# Shaping a minibinder for Caprin-2

The target is Caprin-2 from the Pacific oyster, Crassostrea gigas, and the sequence here may be a single domain of it. The site spans several strands and nearby loops, which a 65-residue minibinder meets with one strand and two helices.

Target sequence: MDHDLPTPSPDHTLVFDVSPTDTNNHYNKFTGIFTAPHSGTYVFTWTSYCVSGGFTYLQAVVNDIVLDSSYCNAAGAQYHRSITGTVAANINQSDAVFIRTHPTGINQGEVVSSDNHRTTFAGWLLF

Starting binder: SNFFRMYRQNNGGDDGEEEEIELMIRELRRMLRAMEELLEQLPEKYDEIQSSIDEIEEMIEELQQ

Predicted starting complex, target first:
């Protein structure tokens, strides 16, 4: 099974294809988009690993609005590195929430996802 | 349910259950920290936020058994 993402192009939506929890079909495994079932305040968190010598620019996005950016930089590193992002946001019902590479940022190396370096995305509706 | 569950890219391995649990606990703790910060910003939502904090703490305790 393929567990690494080859060097992603700019403006590429990351797809998280394993769900240990029930999403009630709100996450689309083809597009990588979580469609919010309810308006409310959510917490989202993500972790990305970048290969030794590589770097990856990521954004958490709601519709066309960037909530946060993260930069995983392993250039000059002997080991894979990780970066995490966490954001609380007011979300409207039917909003599209996703993790993508920066629209114009250049990436190098693959996004790693393995048993010790797992790339993840999670969300929680508070209220 | 009020909860949307975590997603992650497939890693293809089946030998990382303990490492998977540790990763999930770290994810839950990051969310817990964000919720605690939100309590400071939205004290009028204390009951709702504290209920989620309590649930996450129970999940972490179950994962650590």

Every structure and binding outcome here is computed, and none is measured. Each trial builds on the best design so far.

## 1. Position 11

Is there any binding benefit from swapping binder Asn11 to Asp? None. It is a predicted liability and is dropped.

Loop residue Asn11 rests against target His3. With Asp, the binder cannot be placed reliably, so any explanation is tentative: the new negative charge may sit badly near the target's acidic loops.

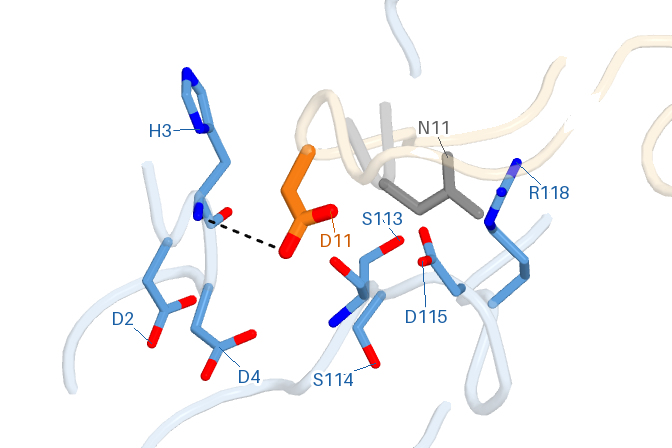
Binder Asn11 to Asp, with the old side chain gray, the new one orange, and target residues including His3, Asp4 and Asp115 blue. Here and below, any dashes link polar atoms that lie close in one sampled model; the text goes by what most predictions agree on, which may be fewer bonds.

## 2. Position 5

Is binder Arg5 to Phe bad news for binding? No, predicted binding rises sharply, and the swap is kept.

On the binder strand, Arg5 only grazes target Thr21, whereas Phe lies against target Pro20 and Ala122. An aromatic ring probably suits this nonpolar patch better than a flexible, charged side chain.

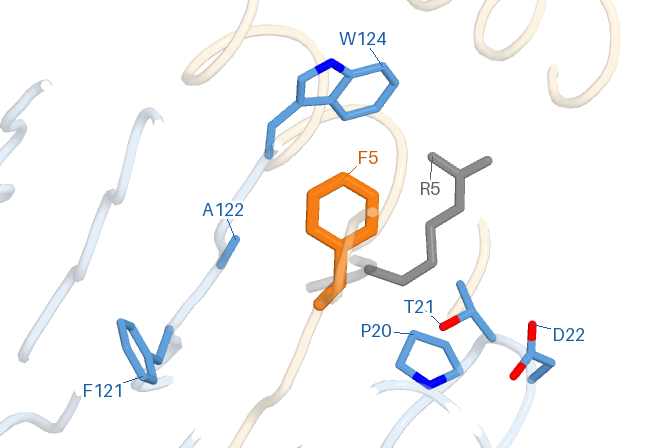
Binder Arg5 to Phe beside target Pro20, Thr21 and Ala122.

## 3. Positions 6, 8, 9 and 30

Do binder Met6 to Val, Arg8 to Ala, Gln9 to Gly and Arg30 to Asn damage binding? They don't. Modelled binding improves, and all four carry forward.

Binder positions 6, 8 and 9 keep their backbone hydrogen bonds to target Phe121, Thr119 and Asp17, respectively, and Ala8 adds one to target Arg118. On the first helix, position 30 trades target Thr47 for Thr45, while binder Glu27 gains a hydrogen bond to Thr47. Smaller side chains may ease the fit, though no single swap can take the credit.

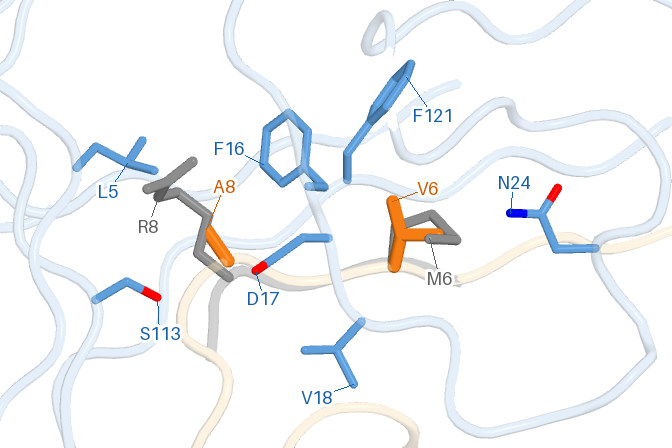
Binder Arg8 to Ala and Met6 to Val near target Leu5, Phe16, Ser113 and Phe121.

## 4. Position 20

Does binder Glu20 to Met cost anything? No, computed binding holds, but without a gain Glu stays.

Either side chain reaches from the first helix to target Pro20, suggesting that this contact needs no charge.

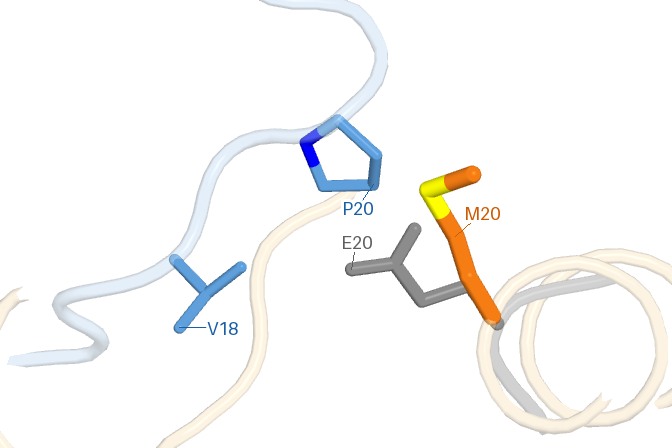
Binder Glu20 to Met beside target Val18 and Pro20.

## 5. Positions 19 and 31

Should we expect binder Glu19 to Ala and Met31 to Phe to boost binding? No, expect little change. Neither is kept.

On the first helix, Ala19 gives up a salt bridge to target Arg118 but escapes the like charge of target Asp115. Phe31 retains Met's contacts with target Ala122, Gly123 and Trp124, adding Val43 and Thr45. Gains and losses may cancel.

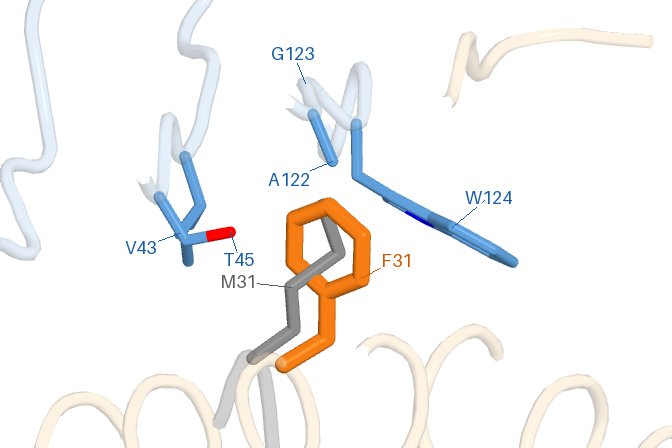
Binder Met31 to Phe among target Val43, Thr45 and Trp124.

## 6. Positions 2 and 19

Is the binder with Asn2 to Phe and Glu19 to Asn worse than the best design so far? No, they are comparable in prediction, and neither swap is adopted.

Near the binder's start, Phe2 preserves a backbone hydrogen bond with target Leu125 and adds packing against target His26, Phe34 and Pro37. Binder Asn19 loses the salt bridge. The added contacts bring no net gain in this pairing.

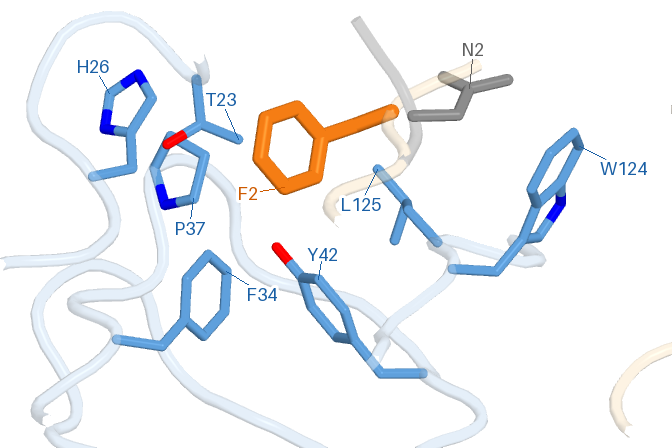
Binder Asn2 to Phe near target His26, Phe34, Pro37 and Leu125.

## 7. Positions 31, 38, 52 and 55

Is there any benefit from binder Met31 to Asn, Leu38 to Val, Ser52 to Glu and Glu55 to Arg? None. The set is a large predicted liability and is discarded.

Beforehand, binder Met31, Ser52 and Glu55 meet target Trp124 from both helices, and binder Leu38 touches target Ala88. The variant has no dependable placement. Added polarity and bulk around the tryptophan could be responsible, but no swap is isolated.

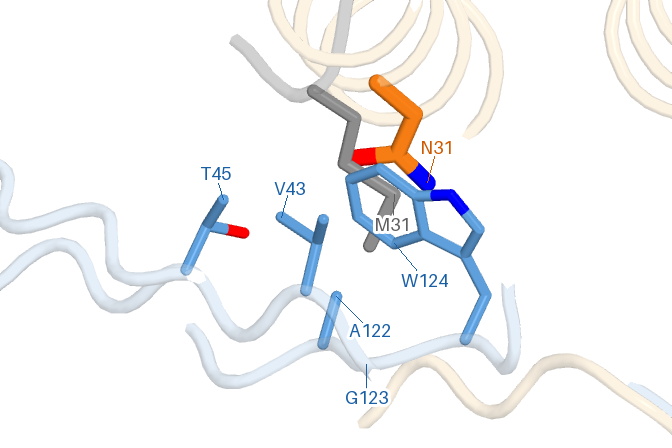
Binder Met31 to Asn beside target Val43, Ala122 and Trp124.

## 8. Position 11

Is binder Asn11 to Ser bad news? No, the prediction is neutral, and Asn stays.

In this design Asn11 only brushes target Met1 and His3, and Ser makes no lasting contact. This hints that Asp's earlier problem lies in its charge.

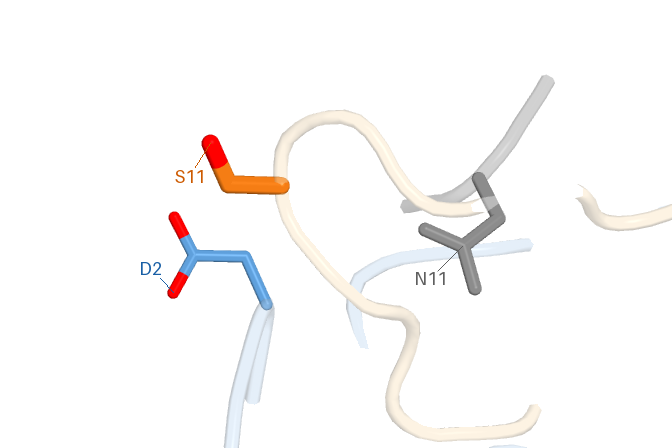
Binder Asn11 to Ser near target Asp2, with the old binder overlaid on the new pose.

## 9. Positions 19 and 59

Do binder Glu19 to Asn and Met59 to Gln damage binding? They do. Predicted binding suffers, and both are dropped.

Asn19 again loses the salt bridge to target Arg118. On the second helix, Gln59 still touches target Trp124, but an amide may suit that ring less well than Met does. Trial 6 tolerates Asn19, which points toward Gln59, although binder Phe2 could be masking a cost there.

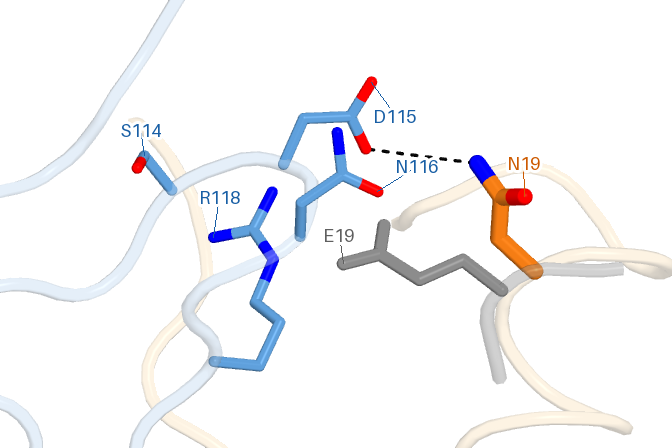
Binder Glu19 to Asn near target Asp115 and Arg118.

## 10. Positions 2 and 31

Do binder Asn2 to Asp and Met31 to Lys cost anything? Yes, the computed loss of binding is large, so neither is kept.

Asn2 bonds through its backbone to target Leu125, and Met31 covers target Ala122, Gly123 and Trp124. The new contacts are too uncertain to read. Burying Lys on that nonpolar surface is a plausible cause, though Asp2 may contribute.

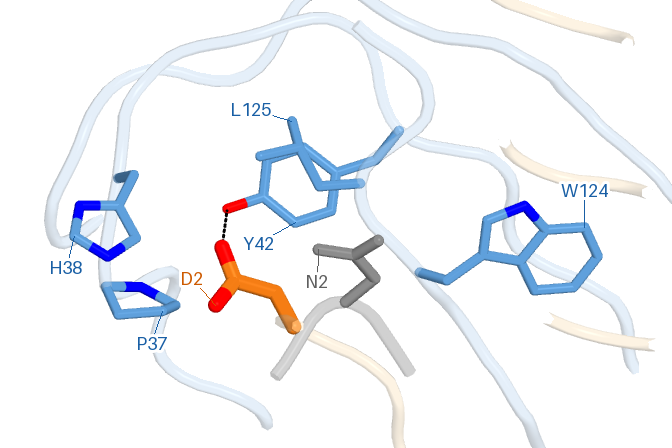
Binder Asn2 to Asp near target Pro37, Trp124 and Leu125.

## 11. Positions 11, 19, 24 and 55

Should we expect a boost from binder Asn11 to Leu, Glu19 to Leu, Met24 to Trp and Glu55 to Met? No, expect a steep decline. The set is discarded.

Leu11 touches target His3, and Met55 maintains contact with target Trp124. However, Leu19 forfeits the salt bridge, and Trp24 only skims target Thr21, where Met sits snugly. Trp may be too bulky for this first-helix position, but the contacts do not explain so large a drop.

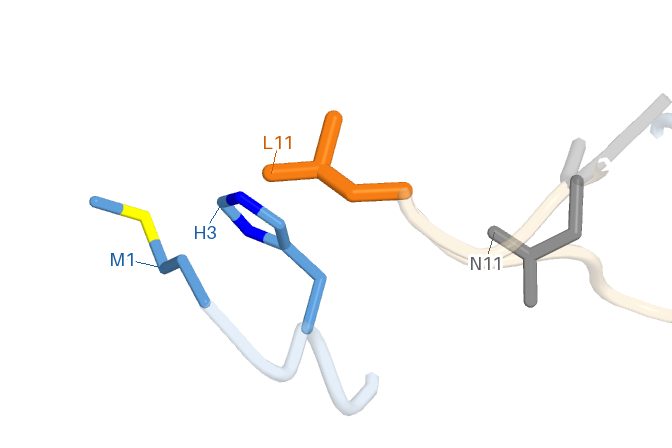
Binder Asn11 to Leu near target Met1 and His3, with the old binder overlaid on the new pose.

## 12. Position 3

Is the binder with Phe3 to Leu worse than the best design so far? No, their predicted binding is comparable, and Phe remains.

Both strand residues lean on target Trp124, although a backbone hydrogen bond to target Thr23 disappears. A smaller hydrophobic side chain appears sufficient.

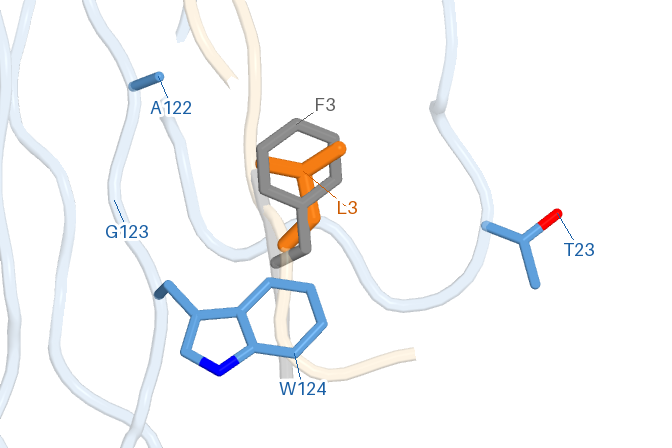
Binder Phe3 to Leu beside target Thr23 and Trp124.

## 13. Positions 5, 23, 26 and 42

Does any benefit come from binder Phe5 to Val, Leu23 to Glu, Arg26 to Ser and Leu42 to Phe? None. Together they are a severe modelled liability and are dropped.

Val5 keeps target Ala122 but no longer reaches Pro20 or Thr120. On the first helix, Ser26 loses Arg's hydrogen bonds to target Tyr49, Thr120 and the Arg118 backbone. Binder Glu23 replaces Glu19 as the salt-bridge partner of target Arg118, while loop residue Phe42 finds no stable contact. The shortened side chains are likely, but unproven, causes.

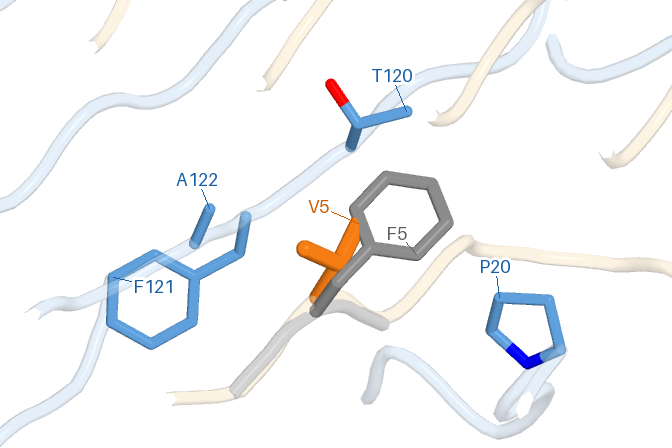
Binder Phe5 to Val among target Pro20, Thr120 and Ala122.

## 14. Positions 4, 31, 48 and 59

Are binder Phe4 to Glu, Met31 to Ala, Glu48 to Ile and Met59 to Lys bad news? Yes, predicted binding suffers greatly, and none is kept.

Strand residue Phe4 nestles among target Phe34, Phe44 and Phe121, both methionines touch target Trp124, and Glu48 meets target Phe127. No trustworthy arrangement emerges for the variant. Stripping hydrophobic packing and introducing charges probably disrupts the interface, but the effects cannot be separated.

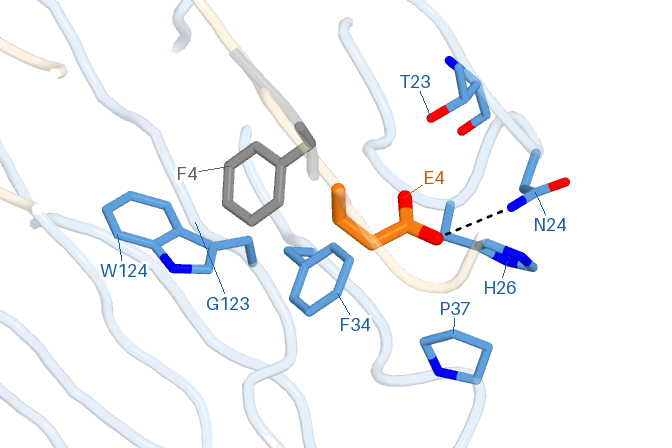
Binder Phe4 to Glu near target Phe34, Gly123 and Trp124.

## 15. Position 23

Does binder Leu23 to Phe damage binding? It doesn't. Computed binding is stable, and Leu stays.

Both residues lie against target Arg118. Binder Glu19 loses its salt bridge to that arginine, suggesting that the bridge is not essential.

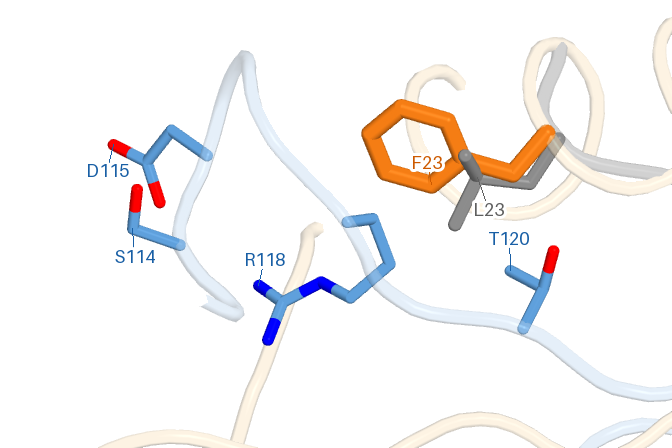
Binder Leu23 to Phe beside target Arg118 and Thr120.

## 16. Positions 22 and 34

Do binder Glu22 to Arg and Ala34 to Val cost anything? No, the design gains predicted binding, and both swaps are kept.

On the first helix, Glu22 has no lasting contact and Arg merely grazes target Asn116. Val34 retains Ala's contact with target Thr86 and adds Val43, while binder Leu28 now reaches target Trp124. Fuller hydrophobic packing seems the likelier explanation, although neither swap is tested alone.

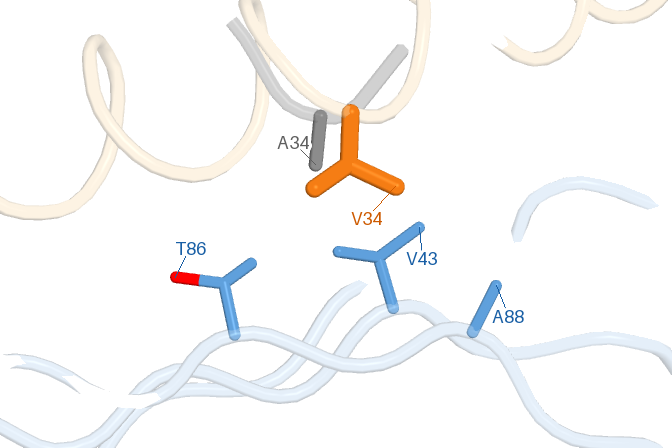
Binder Ala34 to Val beside target Val43, Thr86 and Ala88.

## What this target wants

The best design overall comes from trial 16 and is predicted to bind far better than the start, with a confidently modelled interface. It carries Arg5 to Phe, Met6 to Val, Arg8 to Ala, Gln9 to Gly, Glu22 to Arg, Arg30 to Asn and Ala34 to Val.

Final binder: SNFFFVYAGNNGGDDGEEEEIRLMIRELRNMLRVMEELLEQLPEKYDEIQSSIDEIEEMIEELQQ

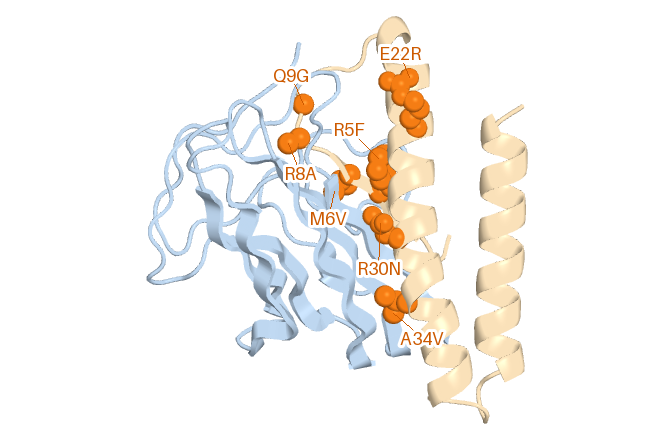
The final complex, with the target pale blue, the binder pale orange and side chains that differ from the start as orange spheres.

The predictions favor a binder strand that pairs with the target backbone from Thr119 to Leu125. Binder Phe4 occupies an aromatic patch, and Phe5, the clearest individual gain, covers target Pro20 and Ala122. Smaller residues at binder positions 6, 8, 9 and 30 are favored as a group.

On the helices, the favored design sets hydrophobic Met31, Val34, Met35 and Met59 against the surface around target Val43 and Trp124. The binder's long, polar Arg26 and Glu27 supply hydrogen bonds around target Thr120.

The predictions discourage Asp at binder position 11. Less certainly, because the swaps come in groups, they also argue against shortening binder Phe5 or Arg26 and against polar or charged side chains at binder positions 4, 31 and 59.